Side-chain substitutions in a minibinder directed at FMN reductase

The target was FMN reductase from Alphaproteobacteria.

Target sequence: MRSIVALGGTPRPGSSTEKILEICCRAAAAEGAAITRFDGAYMSALPYYRGPGHNDQAGAEMVAAVRDADGLIIASPGYHGSISGLVKNALDYFEDLSTDARPYFHGRPVGLIATAFGHQAAMSTLLTLRSITHALRGWPTPIGAAIRTTPETFDDLGEILDVGARMQLELVGKQVVGAAGILS

Starting binder sequence: MEVTVRELMDFALEHEYGYIDYYYKYVENDKGELDFVVVNEIERPDGDKIRVIFNVFTDILTMEDAND

Predicted starting complex, target first:
């Protein structure tokens, strides 16, 4: 069974970022993956990263889950021309993996999802996530999802109304699991 | 050349390719219909470039030479 860690959210429960991550995670789970999620509430509790050995076990569960993971899915809103500070701080914790046999995200496919009010901002945020992932030696899946979110994006059940956006989110999940390797 | 995402990742890691560009475009298929594709460009330190094309409609991933 493929083990996938999913990171994404904002300090507010039920954010658009968390809803679109859920859609991607459901597609990954439908492909047979086991999903471990670290949401906005978890990331909000993380202190500012101070370096390996300097965070008093903060984030140890998240770091250990990624150490054992076959792949990742990362979702962030676009804030001020980049990813959120919340998500960036969480990603900085993976410096704790710098001395692993597979350092950081090495050997792991990473599905990337960006949200913003405008299409250009969502794409810019996605490109930033791809750059960060590459610097952490992860491999972004060939498809990423840059999703414009507005008050009308989701129905009353939290499902995305835009068929194309849903298809992209589902393909991200499928590609991550497919690339995470064959566990026969 | 058609590849899986895993084959692409393994190839890129072995040969030190990294992503340098990402964009969308529409391409005409053999039936005259437009397919939506996502293009990734990858490059290794010596400057060799490969274009990785994912066709969203067909779910097919291909690699092709991207050098001039």
């Amino acid at each position: 069974m493929r083990s996938i860690v999913a990171l994404g959210g904002t300090p507010r429960p039920g954010s658009s970022t968390e809803k679109i991550l859920e859609i991607c995670c459901r597609a990954a789970a439908a492909e047979g993956a086991a999903i471990t999620r670290f949401d906005g509430a978890y990331m909000s509790a993380l202190p500012y990263y101070r370096g390996p050995g300097h965070n008093d076990q903060a984030g140890a569960e998240m770091v250990a889950a990624v150490r054992d993971a076959d792949g990742l899915i990362i979702a962030s809103p676009g804030y001020h021309g980049s990813i959120s500070g919340l998500v960036k701080n969480a990603l900085d914790y993976f410096e704790d993996l710098s001395t692993d046999a597979r350092p950081y995200f090495h050997g792991r496919p990473v599905g990337l999802i960006a949200t913003a009010f405008g299409h250009q901002a969502a794409m810019s945020t996605l490109l930033t996530l791809r750059s960060i992932t590459h610097a952490l030696r992860g491999w972004p899946t060939p498809i990423g999802a840059a999703i414009r979110t507005t008050p009308e994006t989701f129905d009353d059940l939290g499902e995305i109304l835009d068929v194309g956006a849903r298809m992209q989110l589902e393909l991200v999940g499928k590609q991550v699991v497919g690339a995470a390797g064959i566990l026969s | 050349m058609e590849v899986t995402v895993r084959e692409l990742m393994d190839f890129a890691l072995e040969h030190e390719y990294g992503y340098i560009d990402y964009y969308y475009k529409y391409v005409e298929n053999d039936k005259g219909e437009l397919d939506f594709v996502v293009v990734n460009e990858i490059e290794r330190p010596d400057g060799d470039k490969i274009r990785v094309i994912f066709n969203v409609f067909t779910d097919i991933l291909t690699m092709e030479d991207a050098n001039d």

All structures and effects on binding described here were computed, and should be read as plausible estimates rather than measurements.

Step 1. The variant with A12G and G18N was predicted to be a far worse binder than the starting design, which remained the baseline. Ala12, in the binder's helix, had rested against target Trp139, which glycine hardly reached. In the first strand, Asn18 lost the marginal contact that Gly18 had made with the same tryptophan. Glycine may also have destabilized the helix, although the two effects could not be separated.

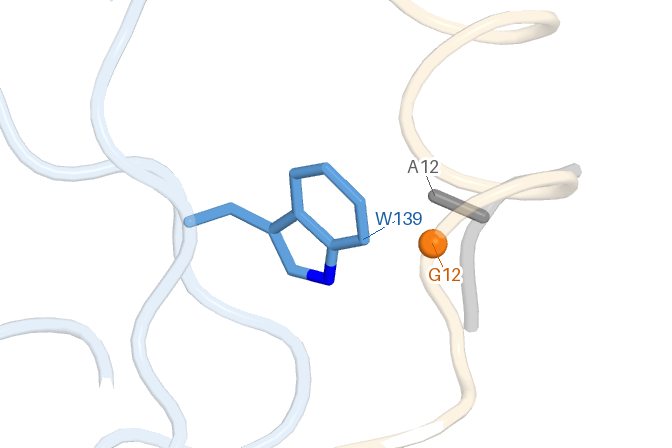
A12G beside target Trp139, with the old side chain in gray, the new in orange and the target in blue. The close-ups each come from a single predicted structure, whose polar contacts are dashed; the text counts only contacts that most of the models share.

Step 2. Incorporating L8R, M9L and L61F reduced predicted affinity sharply. In the baseline, the binder's helix laid Met9 against target Pro109 and Trp139, with Leu8 grazing the same region, while Leu61 of its fourth strand met target Pro142. The variant could not be placed reliably, so its contacts were unknown. A charged arginine may have been poorly suited to this largely nonpolar patch.

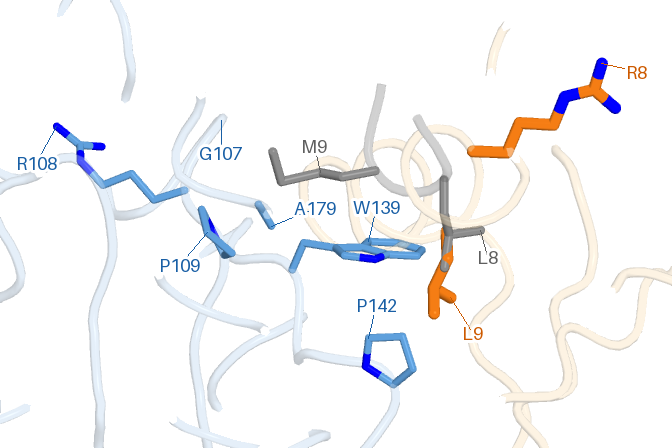
M9L and L8R, superimposed on the baseline pose, near target Pro109, Trp139 and Pro142.

Step 3. Binding was modelled for L13G with N40L, which hurt it severely. Binder Asn40, in the second strand, had formed hydrogen bonds with target Arg130 and the backbone of Pro142, whereas the helical Leu13 only brushed target His106 and Gly107. No dependable binding mode emerged for the variant. A leucine side chain cannot make those hydrogen bonds, which offered one explanation, though a glycine in the helix may have contributed.

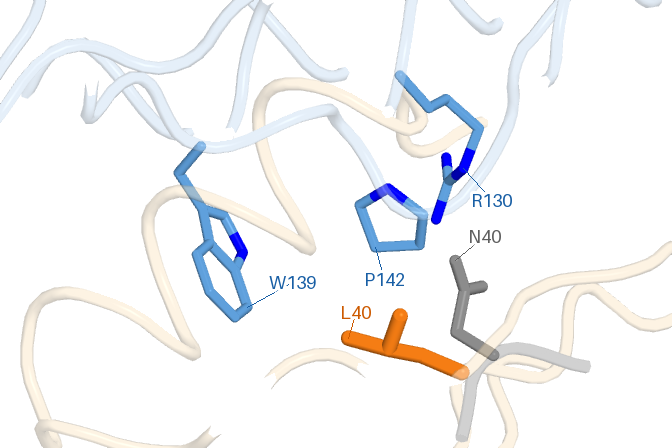
N40L, superimposed on the baseline pose, with target Arg130, Trp139 and Pro142.

Step 4. The substitutions Y22W and D59E were made to the binder, and the predicted outcome was essentially no change. In the first strand, Trp22 covered target Met123, Leu126, Leu127 and Arg130 as tyrosine had, while its hydrogen bond to the target backbone moved from Gly144 to Pro142. In the fourth strand, Glu59 preserved the salt bridge to target Lys174 and also touched Leu171. Both replacements appeared to conserve the relevant chemistry, and neither was retained.

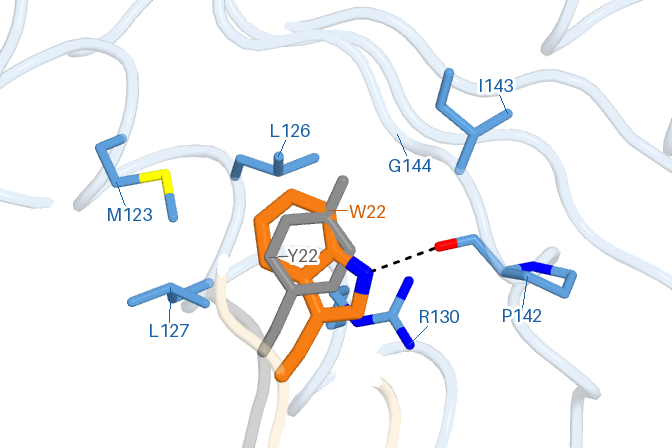
Y22W among target Met123, Leu126, Leu127, Arg130, Pro142 and Gly144.

Step 5. Carrying N40Y and F54Y, the binder was expected to be much weaker than the baseline. Binder Asn40 had linked target Arg130 and Pro142, and Phe54 of the third strand had lain against target Ile143 and Leu171. The variant's position on the target was too uncertain to assign contacts. Tyrosine may have been too large for the asparagine's site, but this pair alone could not apportion the loss.

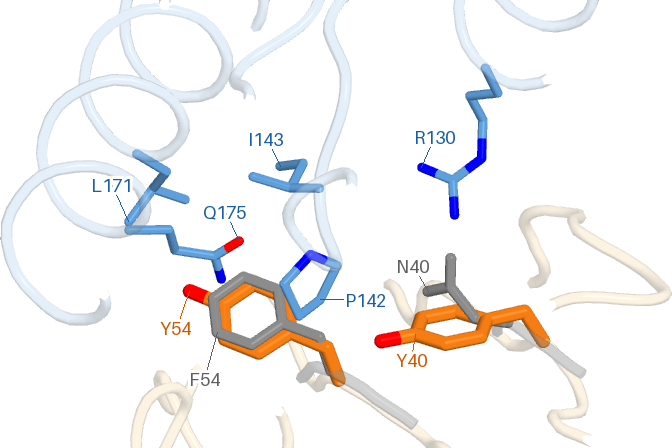
F54Y and N40Y with target Arg130, Pro142, Ile143 and Leu171.

Step 6. The combination of Y24H and V38A seemed to help predicted binding, and it became the baseline. His24, in the binder's first strand, kept the tyrosine's contact with target Met123 and added a hydrogen bond to the backbone of Gly144. In the second strand, Ala38 settled against target Ile143, which valine had only skimmed. The smaller side chains may have let the sheet sit closer, since binder Phe36 and Val56 also gained contacts with target Gln168 and Leu171, respectively.

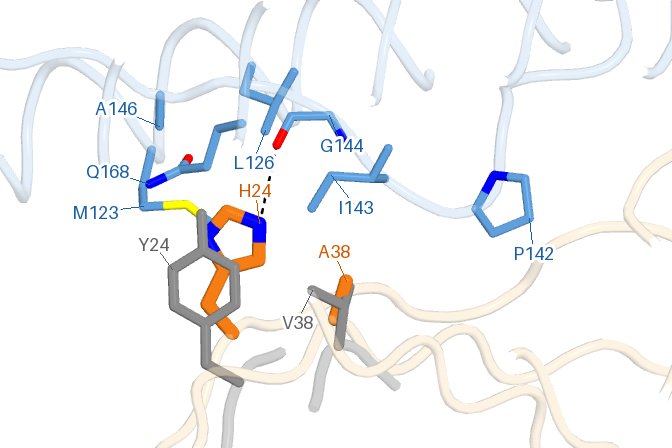
Y24H and V38A near target Met123, Ile143 and Gly144.

Step 7. The variant with M9L, D21M and F36Y was predicted to be a worse binder and was set aside. Binder Leu9 kept target Pro109, Trp139 and Ile182 and gained Ala179, but lost Gly107 and Arg108, perhaps because leucine lacks methionine's reach. Tyr36, in the second strand, largely gave up the phenylalanine's contact with target Gln168. Binder position 21 made no persistent contact in either form.

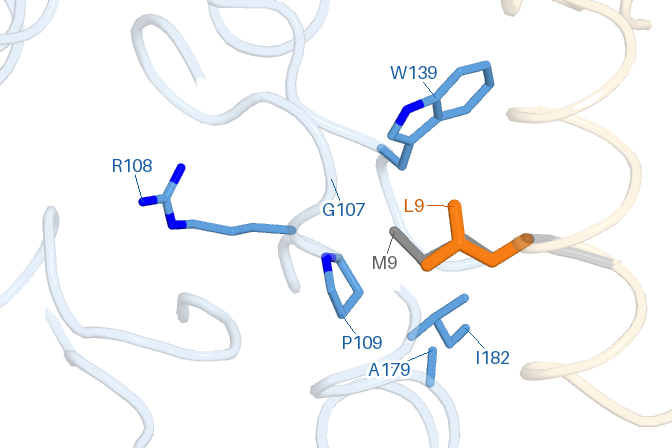
M9L among target Gly107, Arg108, Pro109, Trp139 and Ile182.

Step 8. Incorporating D10W and Y22L lowered the expected affinity. Binder Leu22 still met target Met123, Leu127 and Arg130, but lost Leu126 and the hydrogen bond to the Gly144 backbone; binder His24 lost its bond to that backbone too. In the helix, Trp10 simply touched target Ile182 as aspartate had. The decline therefore seemed more likely to reflect removal of the large, hydrogen-bonding ring at position 22.

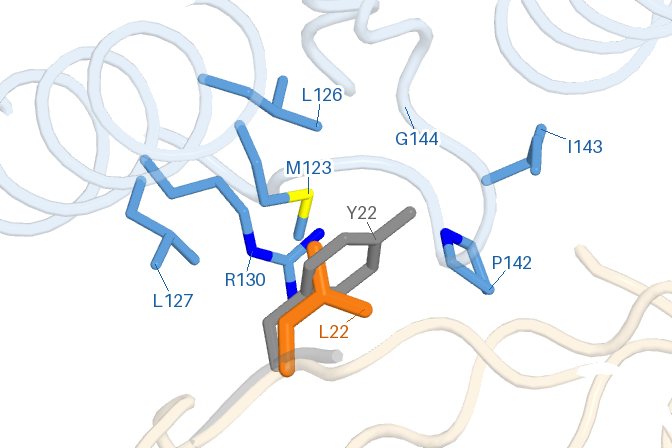
Y22L with target Met123, Leu126, Leu127, Arg130 and Gly144.

Step 9. Binding was computed for L8F, M9Q and F36H, which together impaired it greatly. Binder Leu8 and Met9 had both leaned on target Trp139, with the methionine also reaching Gly107 to Pro109 and Ile182, while binder Phe36 met target Gln168. The variant yielded no trustworthy arrangement of the complex. A polar glutamine and a bulkier neighbor could plausibly have disrupted the fit around the tryptophan.

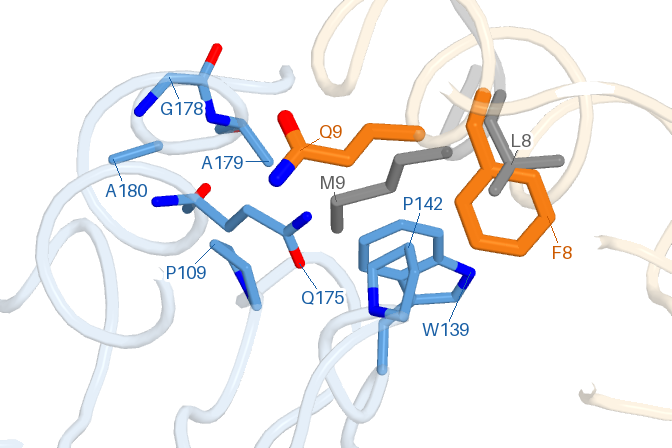
M9Q and L8F, superimposed on the baseline pose, near target Pro109, Trp139 and Pro142.

Step 10. The substitutions R6K and D10K were made in the binder's helix. The predicted outcome was an improvement, and both were carried forward. Like the arginine before it, Lys6 touched target Ile182 and lay near the similarly charged Arg2, while Lys10 made less contact with Ile182 than aspartate had. These contacts did not explain the gain.

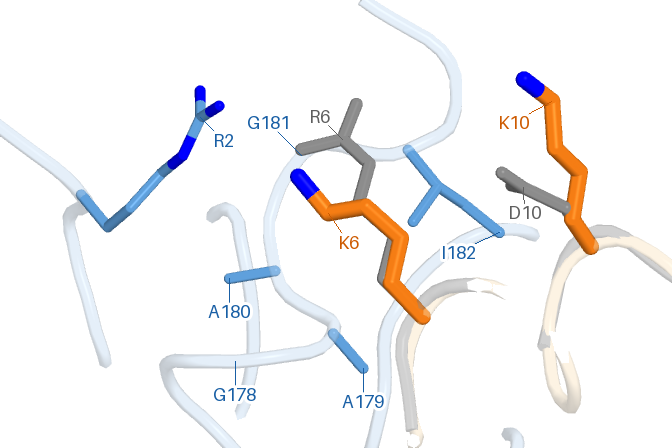
R6K and D10K near target Arg2 and Ile182.

Step 11. Carrying V5F, L8Y and L61K, the binder was predicted to be far weaker than the baseline, and it shifted on the target. In the helix, Phe5 lost the valine's contact with target Trp139, and Tyr8 lay on Pro142 instead of that tryptophan. Binder Lys61 made no lasting contact where leucine had covered target Pro142. Larger rings may have displaced the helix, while lysine was probably a poor partner for the nonpolar proline.

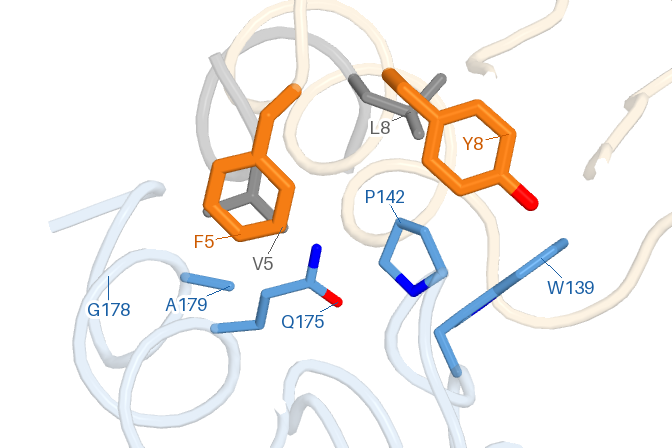
V5F and L8Y with target Trp139, Pro142, Gln175 and Ala179.

Step 12. The V5H, Y22V and F54S substitutions appeared to hurt modelled binding. Binder His5 gained hydrogen bonds to target Trp139 and the Gln175 backbone, and binder Ser54 also bonded to Gln175. However, serine abandoned the phenylalanine's contacts with target Ile143 and Leu171, and binder Val22 lost target Leu126 and the bond to Gly144. The new polar interactions apparently did not compensate for the missing aromatic rings.

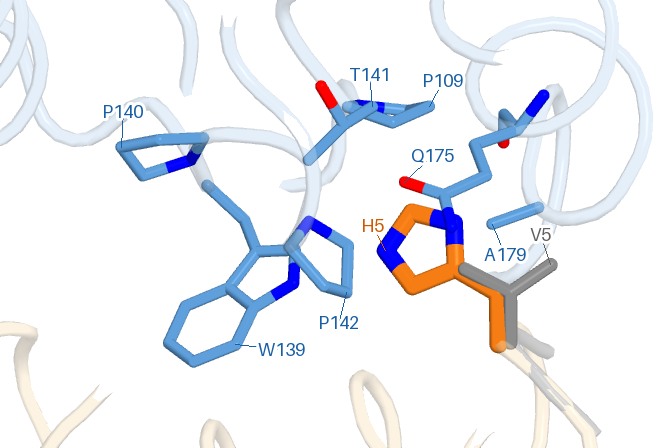
V5H among target Trp139, Thr141, Pro142, Gln175 and Ala179.

Step 13. The variant with K6R, Y19E and I42Y was predicted to be a better binder and became the baseline. The restored Arg6 formed hydrogen bonds to the target backbone at Gly178, Ala180 and Gly181. In the first strand, Glu19 exchanged the tyrosine's contacts with target Trp139 and Pro140 for a salt bridge to Arg130 and a hydrogen bond to His134, a plausible match of an acid to a basic patch. Tyr42, in the second strand, only grazed target Trp139. No substitution could be credited alone.

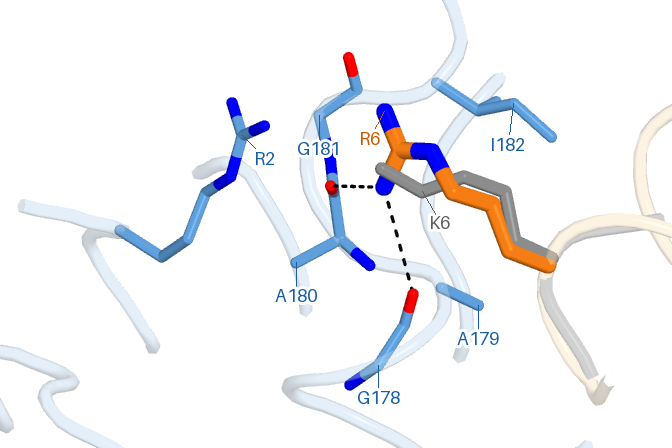
K6R beside target Arg2 and the segment from Gly178 to Ile182.

Step 14. Incorporating M9L, A12P and D59K caused a large fall in predicted affinity. Binder Leu9 again failed to reach target Gly107 and Arg108. Binder Lys59 touched target Leu171 but gave up the salt bridge to Lys174, whose charge it now shared. Pro12 had as little contact with target Trp139 as alanine had, yet proline lacks a backbone amide hydrogen and may have strained the binder's helix.

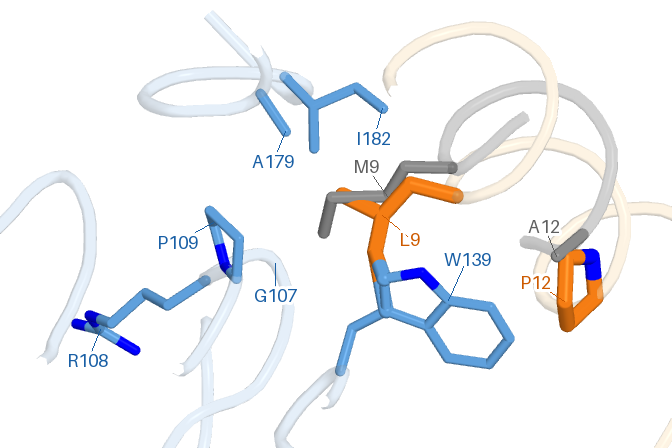
M9L and A12P near target Gly107, Arg108, Pro109 and Trp139.

Step 15. Binding was modelled for N40Y, F54Y and D59L, which weakened it markedly. Binder Tyr40 rested on target Pro142 without the asparagine's hydrogen bonds to that residue and Arg130. Binder Tyr54 kept target Ile143 and Leu171, and Leu59 traded its predecessor's salt bridge for contact with Leu171. Binder Val5 also lost part of its packing. As in step 5, a poor fit at position 40 was a plausible cause.

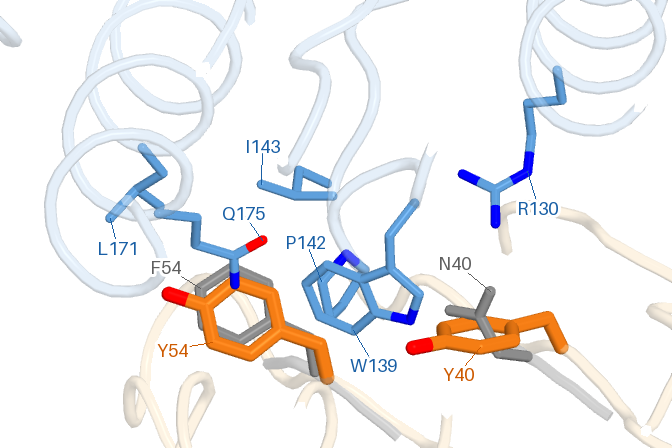
F54Y and N40Y among target Arg130, Trp139, Pro142, Ile143 and Leu171.

Step 16. The substitutions R6E and F36L were introduced, with no appreciable change in predicted binding, and the baseline was kept. Binder Glu6 still touched target Ile182 but lost the arginine's backbone hydrogen bonds, while binder Leu36 maintained contact with target Gln168. Relief of repulsion from target Arg2 may have offset the loss, or those bonds may have contributed little.

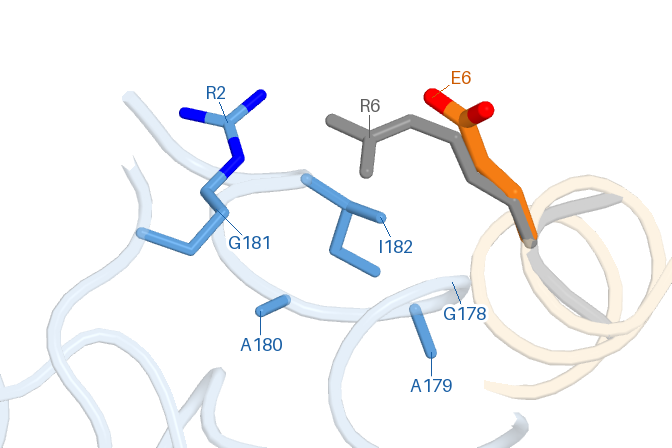
R6E near target Arg2, Gly178, Ala180, Gly181 and Ile182.

Step 17. Carrying A12V and D59M, the binder was expected to bind much like the baseline, which it did not replace. Binder Val12 remained at the fringe of target Trp139, and Met59 lay against target Leu171 instead of pairing with Lys174. The salt bridge thus appeared replaceable, suggesting that its loss alone did not account for steps 14 and 15.

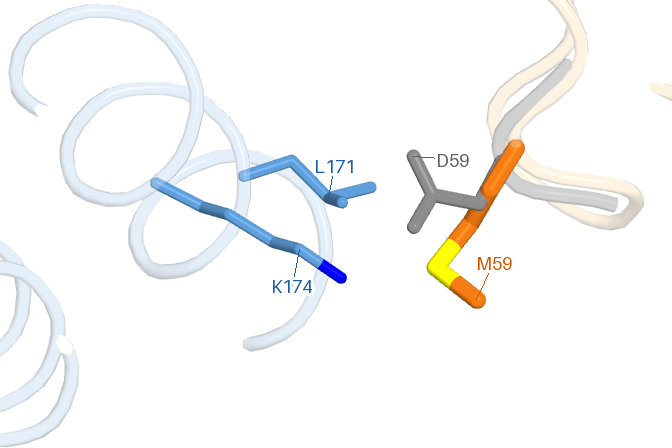
D59M with target Leu171 and Lys174.

Step 18. The F54Y and F57S pair seemed to do little to predicted binding and was not adopted. Binder Tyr54 covered target Ile143 and Leu171 as phenylalanine had, while Ser57, in a binder loop, lost contact with target Met167. This apparent tolerance of Tyr54 pointed to N40Y as the likelier source of the losses in steps 5 and 15.

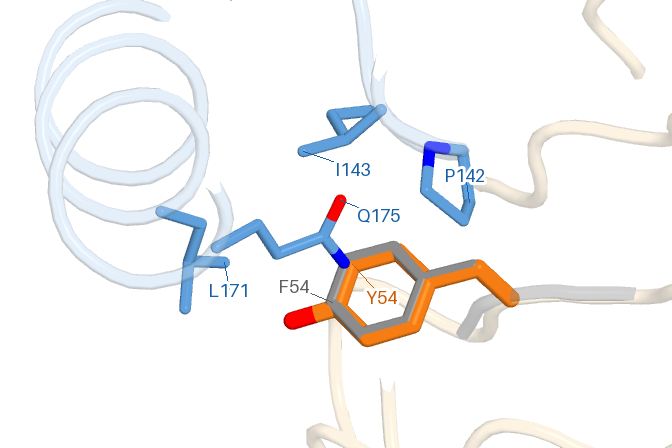
F54Y beside target Pro142, Ile143, Leu171 and Gln175.

The best design overall was that of step 13, which was predicted to bind far better than the start, with a confidently modelled interface. It carried D10K, Y19E, Y24H, V38A and I42Y, position 6 having returned to arginine.

Final binder sequence: MEVTVRELMKFALEHEYGEIDYYHKYVENDKGELDFVAVNEYERPDGDKIRVIFNVFTDILTMEDAND

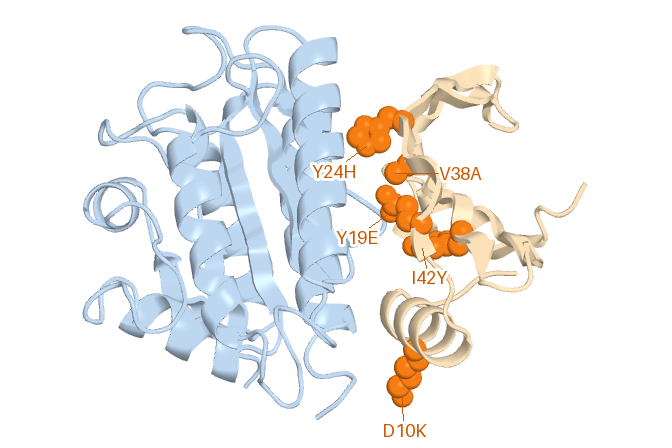
The final complex, with the target in pale blue, the binder in pale orange and side chains differing from the start as orange spheres.

Because the substitutions came in groups, the preferences of individual positions remained inferences. In the binder's helix, the predictions favored a compact Val5, an aliphatic Leu8 and a long, flexible Met9 over the target surface formed by Pro109, Trp139, Pro142 and Ala179. In the sheet, they favored a hydrogen-bonding aromatic residue at position 22, tyrosine or tryptophan, against target Met123, Leu127 and Arg130. They also favored phenylalanine or tyrosine at position 54 against target Ile143 and Leu171, a small Ala38 beside Ile143, and a nonpolar Leu61 on Pro142.

The favored polar residues of the binder were Asn40, bridging target Arg130 and the Pro142 backbone; His24, bonded to the target backbone at Gly144; and Glu19, facing target Arg130 and His134. Binder positions 6, 57 and 59 appeared more permissive. The predictions argued against glycine or proline in the helix, bulky or charged residues at positions 5 and 8, leucine or glutamine at 9, and lysine at 61. They likewise disfavored removing the rings at 22 and 54, and every variant that replaced Asn40 was predicted to bind far worse.